A compact helix-and-strand surface poses a mixed chemical problem: valines and prolines offer nonpolar contact, but they lie among acidic side chains and backbone groups that are costly to bury without partners. The target here is a bacterial ABM domain-containing protein, and the binder is a nanobody. All structures and binding effects are computed, not measured, and may be mistaken.

Target: MDQICLVVPVQPGKSDDAREFMDELEKSRMADYAASEERIGITKEVWFLAGTPGGDTLVAYIESDDFGEALTRFSGSQNDFDLWFKQRLADSTGVDLNNPPEMTLPELLSSYSSELSVA

Starting nanobody: QVQLVESGGGLVQAGGSLTLSCVASGRLDSTIYMGWFRQAPGKEREFVAAITVSGGRTNYADSVKGRFTISRDDAKNTVYLQMNSLKPEETAVYYCAAVSISFLLIDFDDSYYWGQGTQVTVSS

In silico complex, binder last:
Amino acid sequence: MDQICLVVPVQPGKSDDAREFMDELEKSRMADYAASEERIGITKEVWFLAGTPGGDTLVAYIESDDFGEALTRFSGSQNDFDLWFKQRLADSTGVDLNNPPEMTLPELLSSYSSELSVA
Amino acid sequence: QVQLVESGGGLVQAGGSLTLSCVASGRLDSTIYMGWFRQAPGKEREFVAAITVSGGRTNYADSVKGRFTISRDDAKNTVYLQMNSLKPEETAVYYCAAVSISFLLIDFDDSYYWGQGTQVTVSS
Repeated sequence: MDQICLVVPVQPGKSDDAREFMDELEKSRMADYAASEERIGITKEVWFLAGTPGGDTLVAYIESDDFGEALTRFSGSQNDFDLWFKQRLADSTGVDLNNPPEMTLPELLSSYSSELSVA
Repeated sequence: QVQLVESGGGLVQAGGSLTLSCVASGRLDSTIYMGWFRQAPGKEREFVAAITVSGGRTNYADSVKGRFTISRDDAKNTVYLQMNSLKPEETAVYYCAAVSISFLLIDFDDSYYWGQGTQVTVSS
């Protein structure tokens, strides 16, 4: 289980585009989104928009079986929804998930969930 | 770490032109776009122009569209800002920025790297 938090700065003037992208994802594209997540092994994905002195930033918290493999599968995907997602992210942030930036996964030290089993 | 060195600032008459350069060095593999911001005395820093590392897409503040052009030389990791038809209100310190994706939000400014700034003065 990988748990990661991505910080993806939004291009200046693109914050409303980012909000619209995430709204479409959750409301009108949820079935395709869920199918995509299942194909690549992501089990939880949460998006935030945070204001910073440098500008607005998307923050994504992601749980996956193997984030490196999930990113590799998504990067190589030609599924119509995956292409749409990659294009919308590129429009808002400039990130090109067909050629993802090289990143080293952070070391997970501790996590808590109130839904942990009771023994 | 990303280091940014601006050059090309100076004094120019209103209506004139100036080209700013920004050379980036260091670890650029997580950089998603580079751009220019400016800050006039007593004012907040404002966005001028940006160019994405992948695909070379450009974005401009409304106040400079049609007069300023941003471009990038991928081989030299250098971003240029061509400023034409300069106006006195564009007198400011111009800062180069490189903006990166990261895994951690340690400080909200961690995604942004800034140069030292270069002064542009437009005389009437």

Numbering is sequential along each chain, not by antibody convention. Each trial makes substitutions in the template, the best binder so far.

## Trial 1: I101G

I101 lies in CDR3 and has no assignable contacts, because the starting design lacks a reliable pose. Seemingly, the I101G variant's predicted affinity is lower than the template's. Its pose is also unresolved, so contacts cannot explain the decline.

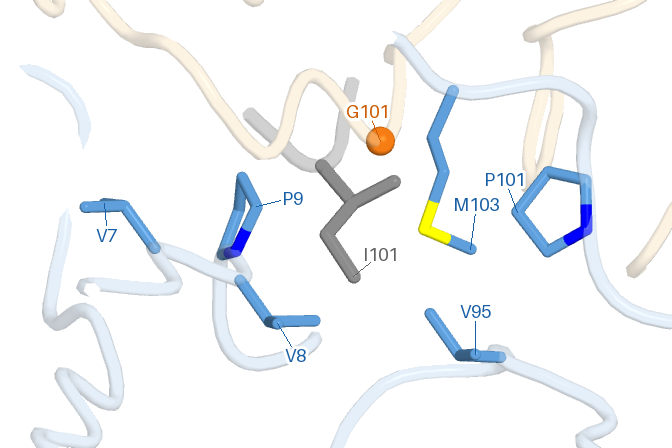
I101G near target V8, V95 and M103, with the old side chain gray, the new one orange and target residues blue. In every panel, a dashed line is a polar contact in that particular model; some don't hold up in repeat predictions, and the text doesn't count them.

## Trial 2: Y33F

Y33, in CDR1, likewise has no defined partners. With Y33F, predicted affinity rises sharply, and the variant becomes the template. A credible pose emerges, with F33 against target P9, V10, Q11 and P12. Removing the hydroxyl probably lets the ring settle on this proline-rich segment without burying an unpaired polar group.

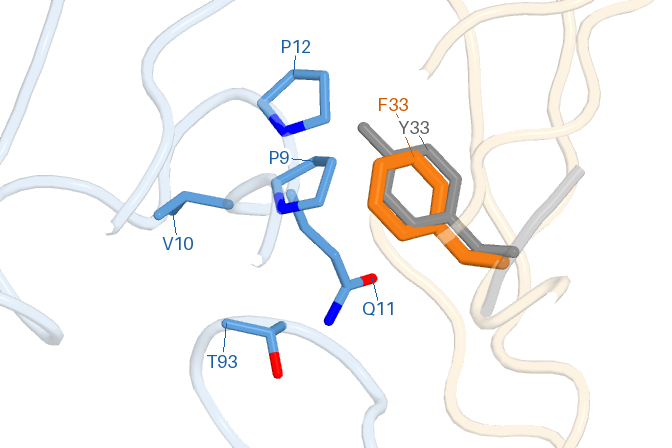
Y33F beside target P9, V10, Q11 and P12.

## Trial 3: F33L

F33L replaces the ring that covers target P9 through P12. The model rates this a much worse binder, and the pose becomes uncertain. Nonpolar character alone appears insufficient: leucine lacks the broad, flat face that suits proline rings.

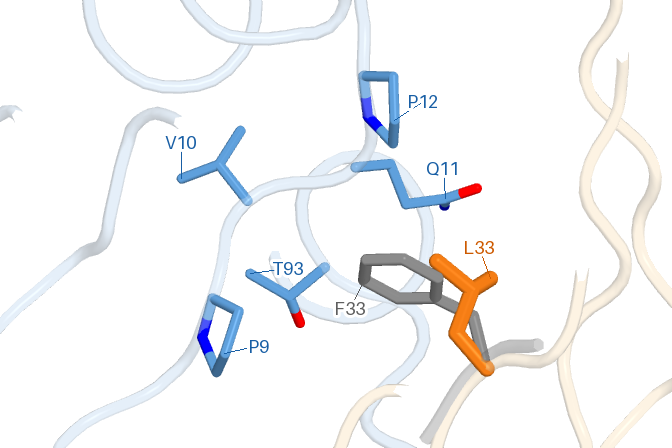
F33L beside target P9 through P12.

## Trial 4: F103L

In CDR3, F103 contacts target I4, L6 and M103 through P106. The F103L variant's predicted affinity falls below the template's. Leucine keeps these partners except I4, while binder D29 gains packing and a backbone hydrogen bond with target E102. In this template, the gains apparently do not offset the smaller side chain's reduced reach.

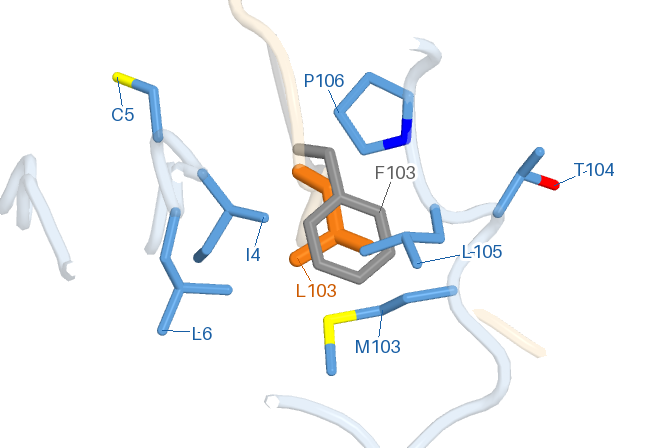
F103L among target I4, L6, M103 and P106.

## Trial 5: S30L/S54A/I101M/S111L

S30 in CDR1 grazes target P101, and S54 in CDR2 hydrogen-bonds to target D96. In CDR3, I101 contacts target V8, P101 and M103, and S111 contacts target P9. With S30L/S54A/I101M/S111L, computed affinity rises, giving a new template.

L30 packs against target P101, A54 rests on target D96 without the hydrogen bond, M101 meets target V8 and V95, and L111 spans target V7 and P9. Binder F108 gains target V7, A50 and T57, while F103 and L105 shed some contacts. Wider nonpolar coverage plausibly helps, though no substitution can be credited individually.

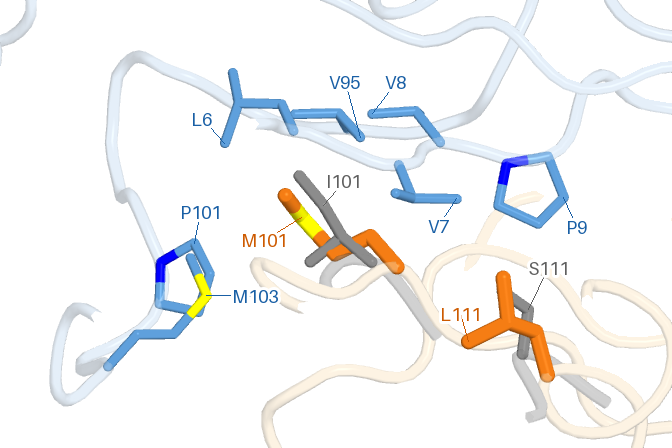
I101M and S111L near target V7, V8, P9 and V95.

## Trial 6: R57F/S100G/D109S/Y112F

R57 in CDR2 forms a salt bridge with target D91. In CDR3, S100 brushes target P9, D109 skims target T52 through G54, and Y112 contacts target P9 and G54, hydrogen-bonding to the latter's backbone. R57F/S100G/D109S/Y112F is predicted to bind far worse, and no dependable pose remains. Losing both polar links while loosening the loop with glycine may be responsible.

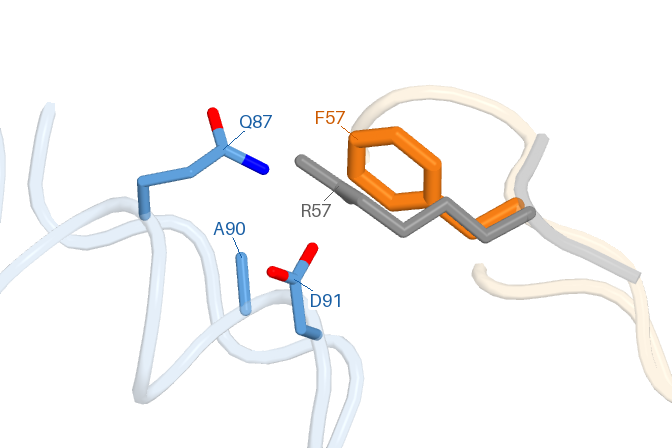
R57F near target Q87, A90 and D91.

## Trial 7: R57F/N59M

R57 pairs with target D91, and its CDR2 neighbor N59 hydrogen-bonds to the backbone of target P12. Relative to the template, the R57F/N59M variant's modelled affinity is lower. F57 only grazes target Q11 and Q87, and M59 lies against target K14. This nonpolar contact seems a poor exchange for the polar bonds.

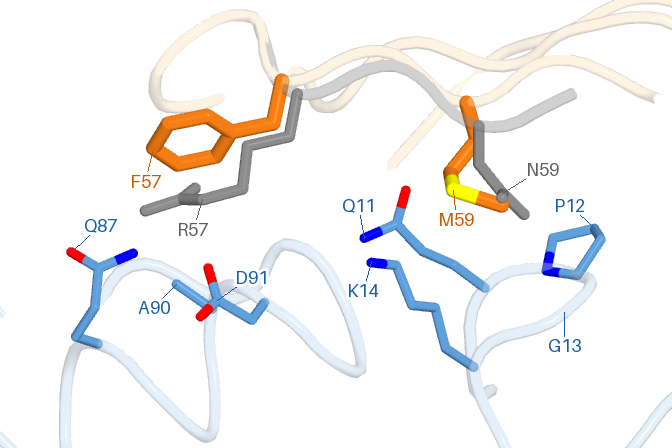
R57F and N59M near target P12, K14, Q87 and D91.

## Trial 8: R27N/L111I

R27 in CDR1 lightly touches target E102, and L111 covers target V7 and P9. When R27N/L111I is introduced, predicted affinity falls. N27 has no stable partner, and I111 retains leucine's. Binder F108 loses target V7, A50 and T57, while F103 and L105 recover contacts shed in trial 5. Isoleucine's branching may rearrange CDR3, but the lost charge could also matter.

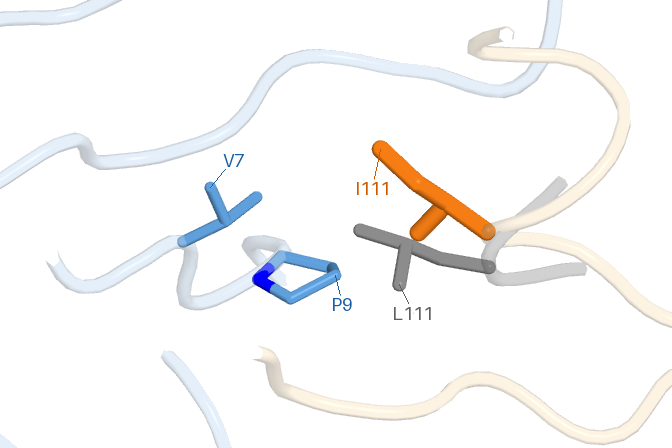
L111I beside target V7 and P9.

## Trial 9: S100K/F103L

S100 makes marginal contact with target P9, and F103 now meets target L6, F67 and M103. S100K/F103L is computed to be a better binder and is carried forward. K100 remains marginal, and L103 contacts target L6, M103 and L105. The contacts do not explain the gain. Because F103L alone fared worse earlier, either the lysine or the altered template presumably makes the difference.

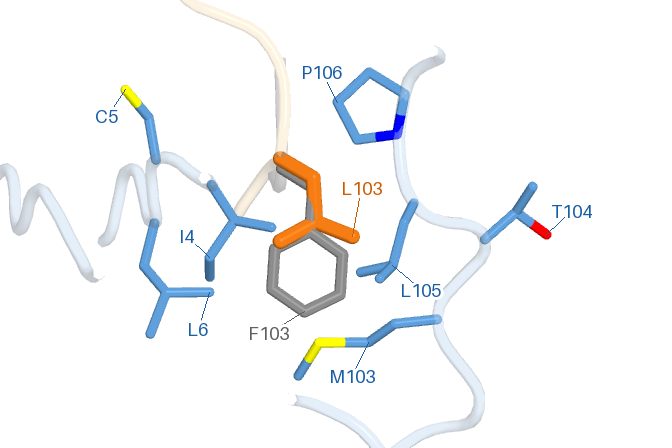
F103L near target L6, M103 and L105.

## Trial 10: V99T

V99, early in CDR3, packs against target P9. The V99T variant's predicted affinity is far below the template's. Threonine keeps the contact, and binder M101 gains target L6. Since the two side chains are similar in shape, the likely cost is a hydroxyl buried in nonpolar surroundings.

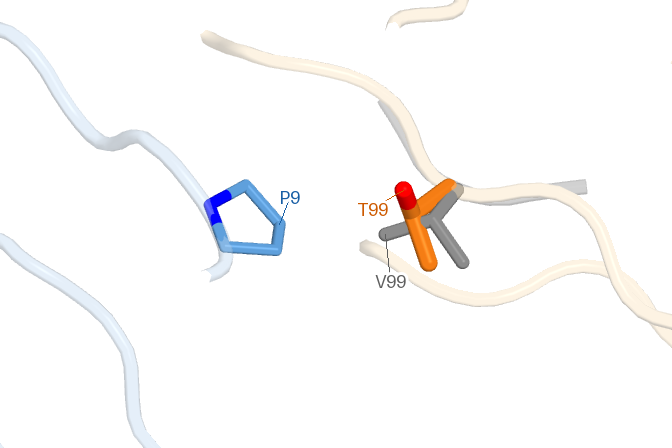
V99T beside target P9.

## Trial 11: F108M/L111Y

F108 in CDR3 covers target V7, A50, T52, T57 and V59, while L111 covers target V7 and P9. With F108M/L111Y, modelled affinity drops steeply. M108 retains only the threonines, and Y111 keeps leucine's partners. Binder M101 gains target L6, but the R57 salt bridge disappears. Poorer coverage of the strands, or crowding by tyrosine, may shift the binder.

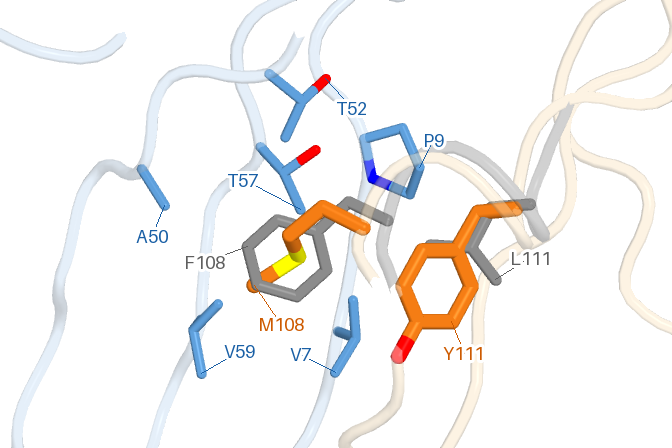
F108M and L111Y near target V7, P9, A50, T57 and V59.

## Trial 12: L104F/I106V

In CDR3, L104 grazes target C5, V7 and P106, and I106 has no persistent partner. The prediction for L104F/I106V is a better binder, which becomes the template. F104 only brushes target C5 and V7, V106 stays unengaged, and binder L103 loses target L105. These contacts offer no explanation; an effect on loop shape is possible.

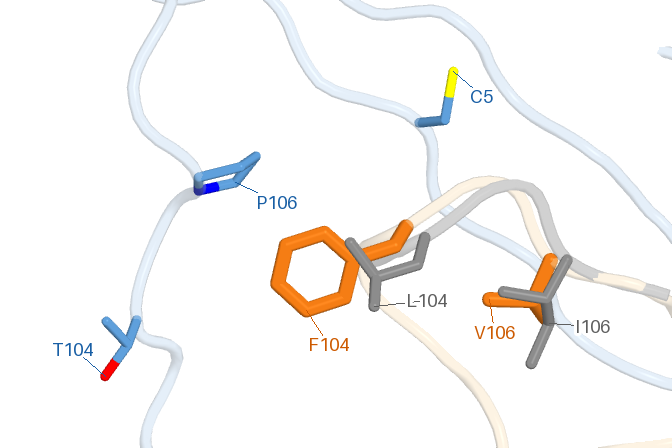
L104F and I106V near target C5, T104 and P106.

## Trial 13: L30T/I32Y/F33Y/L103Y

In CDR1, L30 contacts target P101, I32 contacts target P9, T93 and V95, and F33 covers target P9 through P12. L103 rests on target M103. The L30T/I32Y/F33Y/L103Y variant's predicted affinity is much lower than the template's, and its pose is unresolved. Every substitution adds a hydroxyl to a nonpolar contact. F33Y is a likely contributor, since it reverses trial 2.

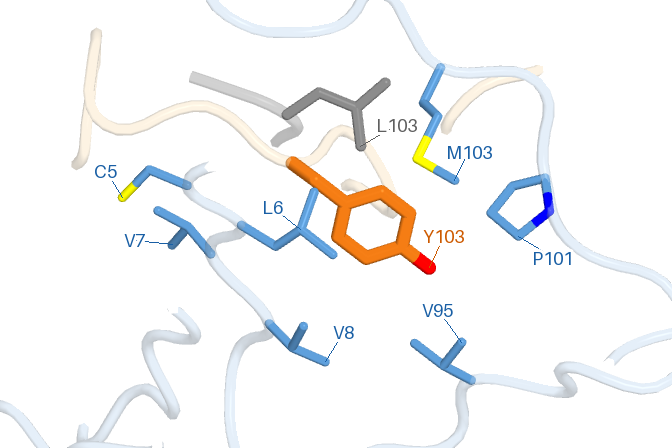
L103Y near target L6, V8 and M103.

## Trial 14: T52I

T52 in CDR2 sits against target G94. Under T52I, computed affinity falls. Isoleucine keeps that contact and reaches target Q11, but binder F33 loses target P9. The extra bulk probably nudges the ring from its preferred position.

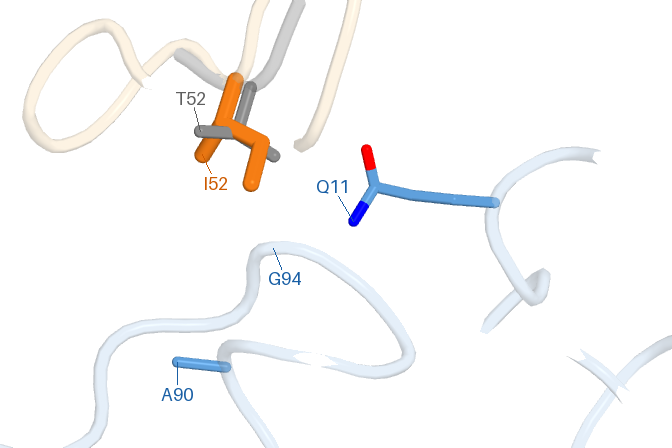
T52I near target Q11, A90 and G94.

## Trial 15: D109Y

D109 lightly touches the target's T52, P53 and G54. D109Y is predicted to make a worse binder. Tyrosine packs against target P53, but binder Y112 loses its hydrogen bond to the target G54 backbone. The new packing appears to be worth less than the arrangement it disturbs.

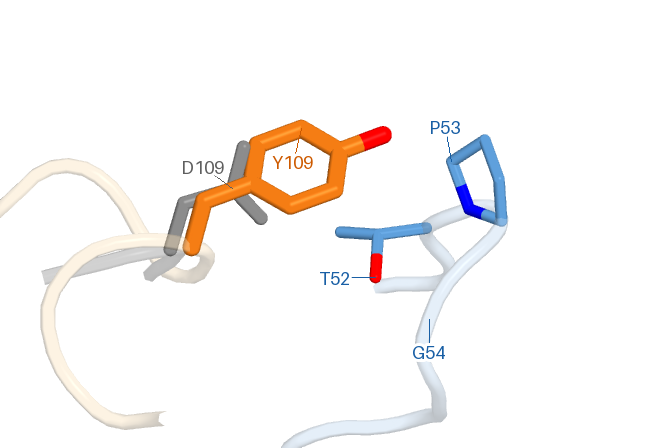
D109Y beside target T52, P53 and G54.

## Trial 16: S102I/L105Y

In CDR3, S102 forms a backbone-to-backbone hydrogen bond with target V7, and L105 grazes target C5 and V7. Against the template, the S102I/L105Y variant's predicted affinity is far lower, and it cannot be placed reliably. Either larger side chain might keep the backbones from pairing.

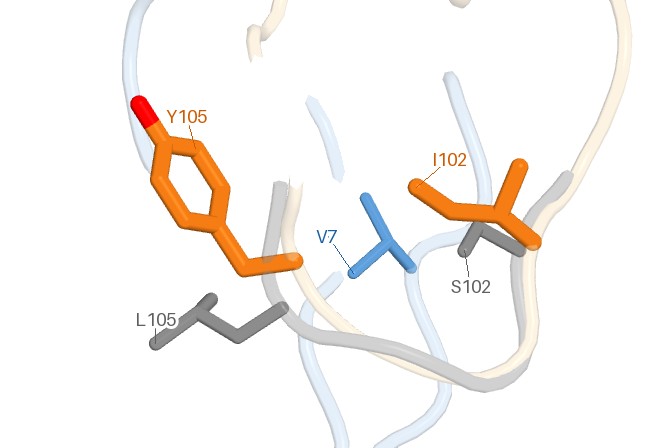
S102I and L105Y near target V7.

## Best design

The trial 12 variant is the best overall, with a confidently modelled interface and far better predicted binding than the start. It carries S30L/Y33F/S54A/S100K/I101M/F103L/L104F/I106V/S111L.

Final nanobody: QVQLVESGGGLVQAGGSLTLSCVASGRLDLTIFMGWFRQAPGKEREFVAAITVAGGRTNYADSVKGRFTISRDDAKNTVYLQMNSLKPEETAVYYCAAVKMSLFLVDFDDLYYWGQGTQVTVSS

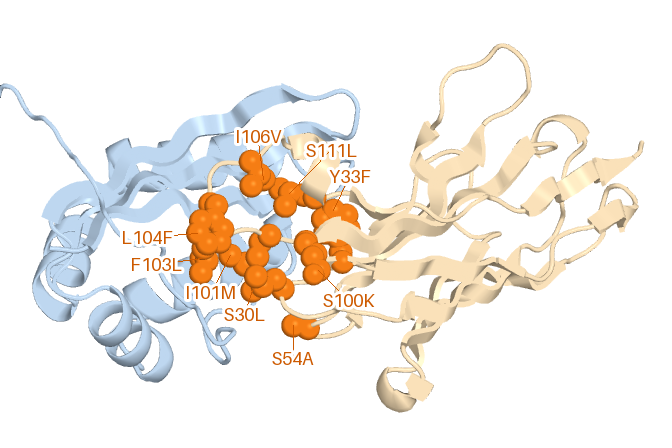
The final complex, with the target pale blue, the binder pale orange and side chains that differ from the start as orange spheres.

## What the predictions favor

The predictions favor nonpolar cover along target V7 through P12. Single substitutions give the clearest evidence: the binder does best with phenylalanine at 33 and valine at 99, both on target P9. Binder I32, M101, L111 and framework F37 and F47 extend this cover. Binder F108 spreads its ring across the target's strands, while L30 and L103 meet target P101 and M103.

The favored design also keeps polar links: binder R57 to target D91, and binder N59, S102 and Y112 to the backbone of target P12, V7 and G54, respectively. Their individual contributions are not isolated.

The predictions disfavor hydroxyls at binder positions 33 and 99, leucine in place of the ring at 33, and added bulk at 52 or 109, where new contact comes at the expense of an existing interaction.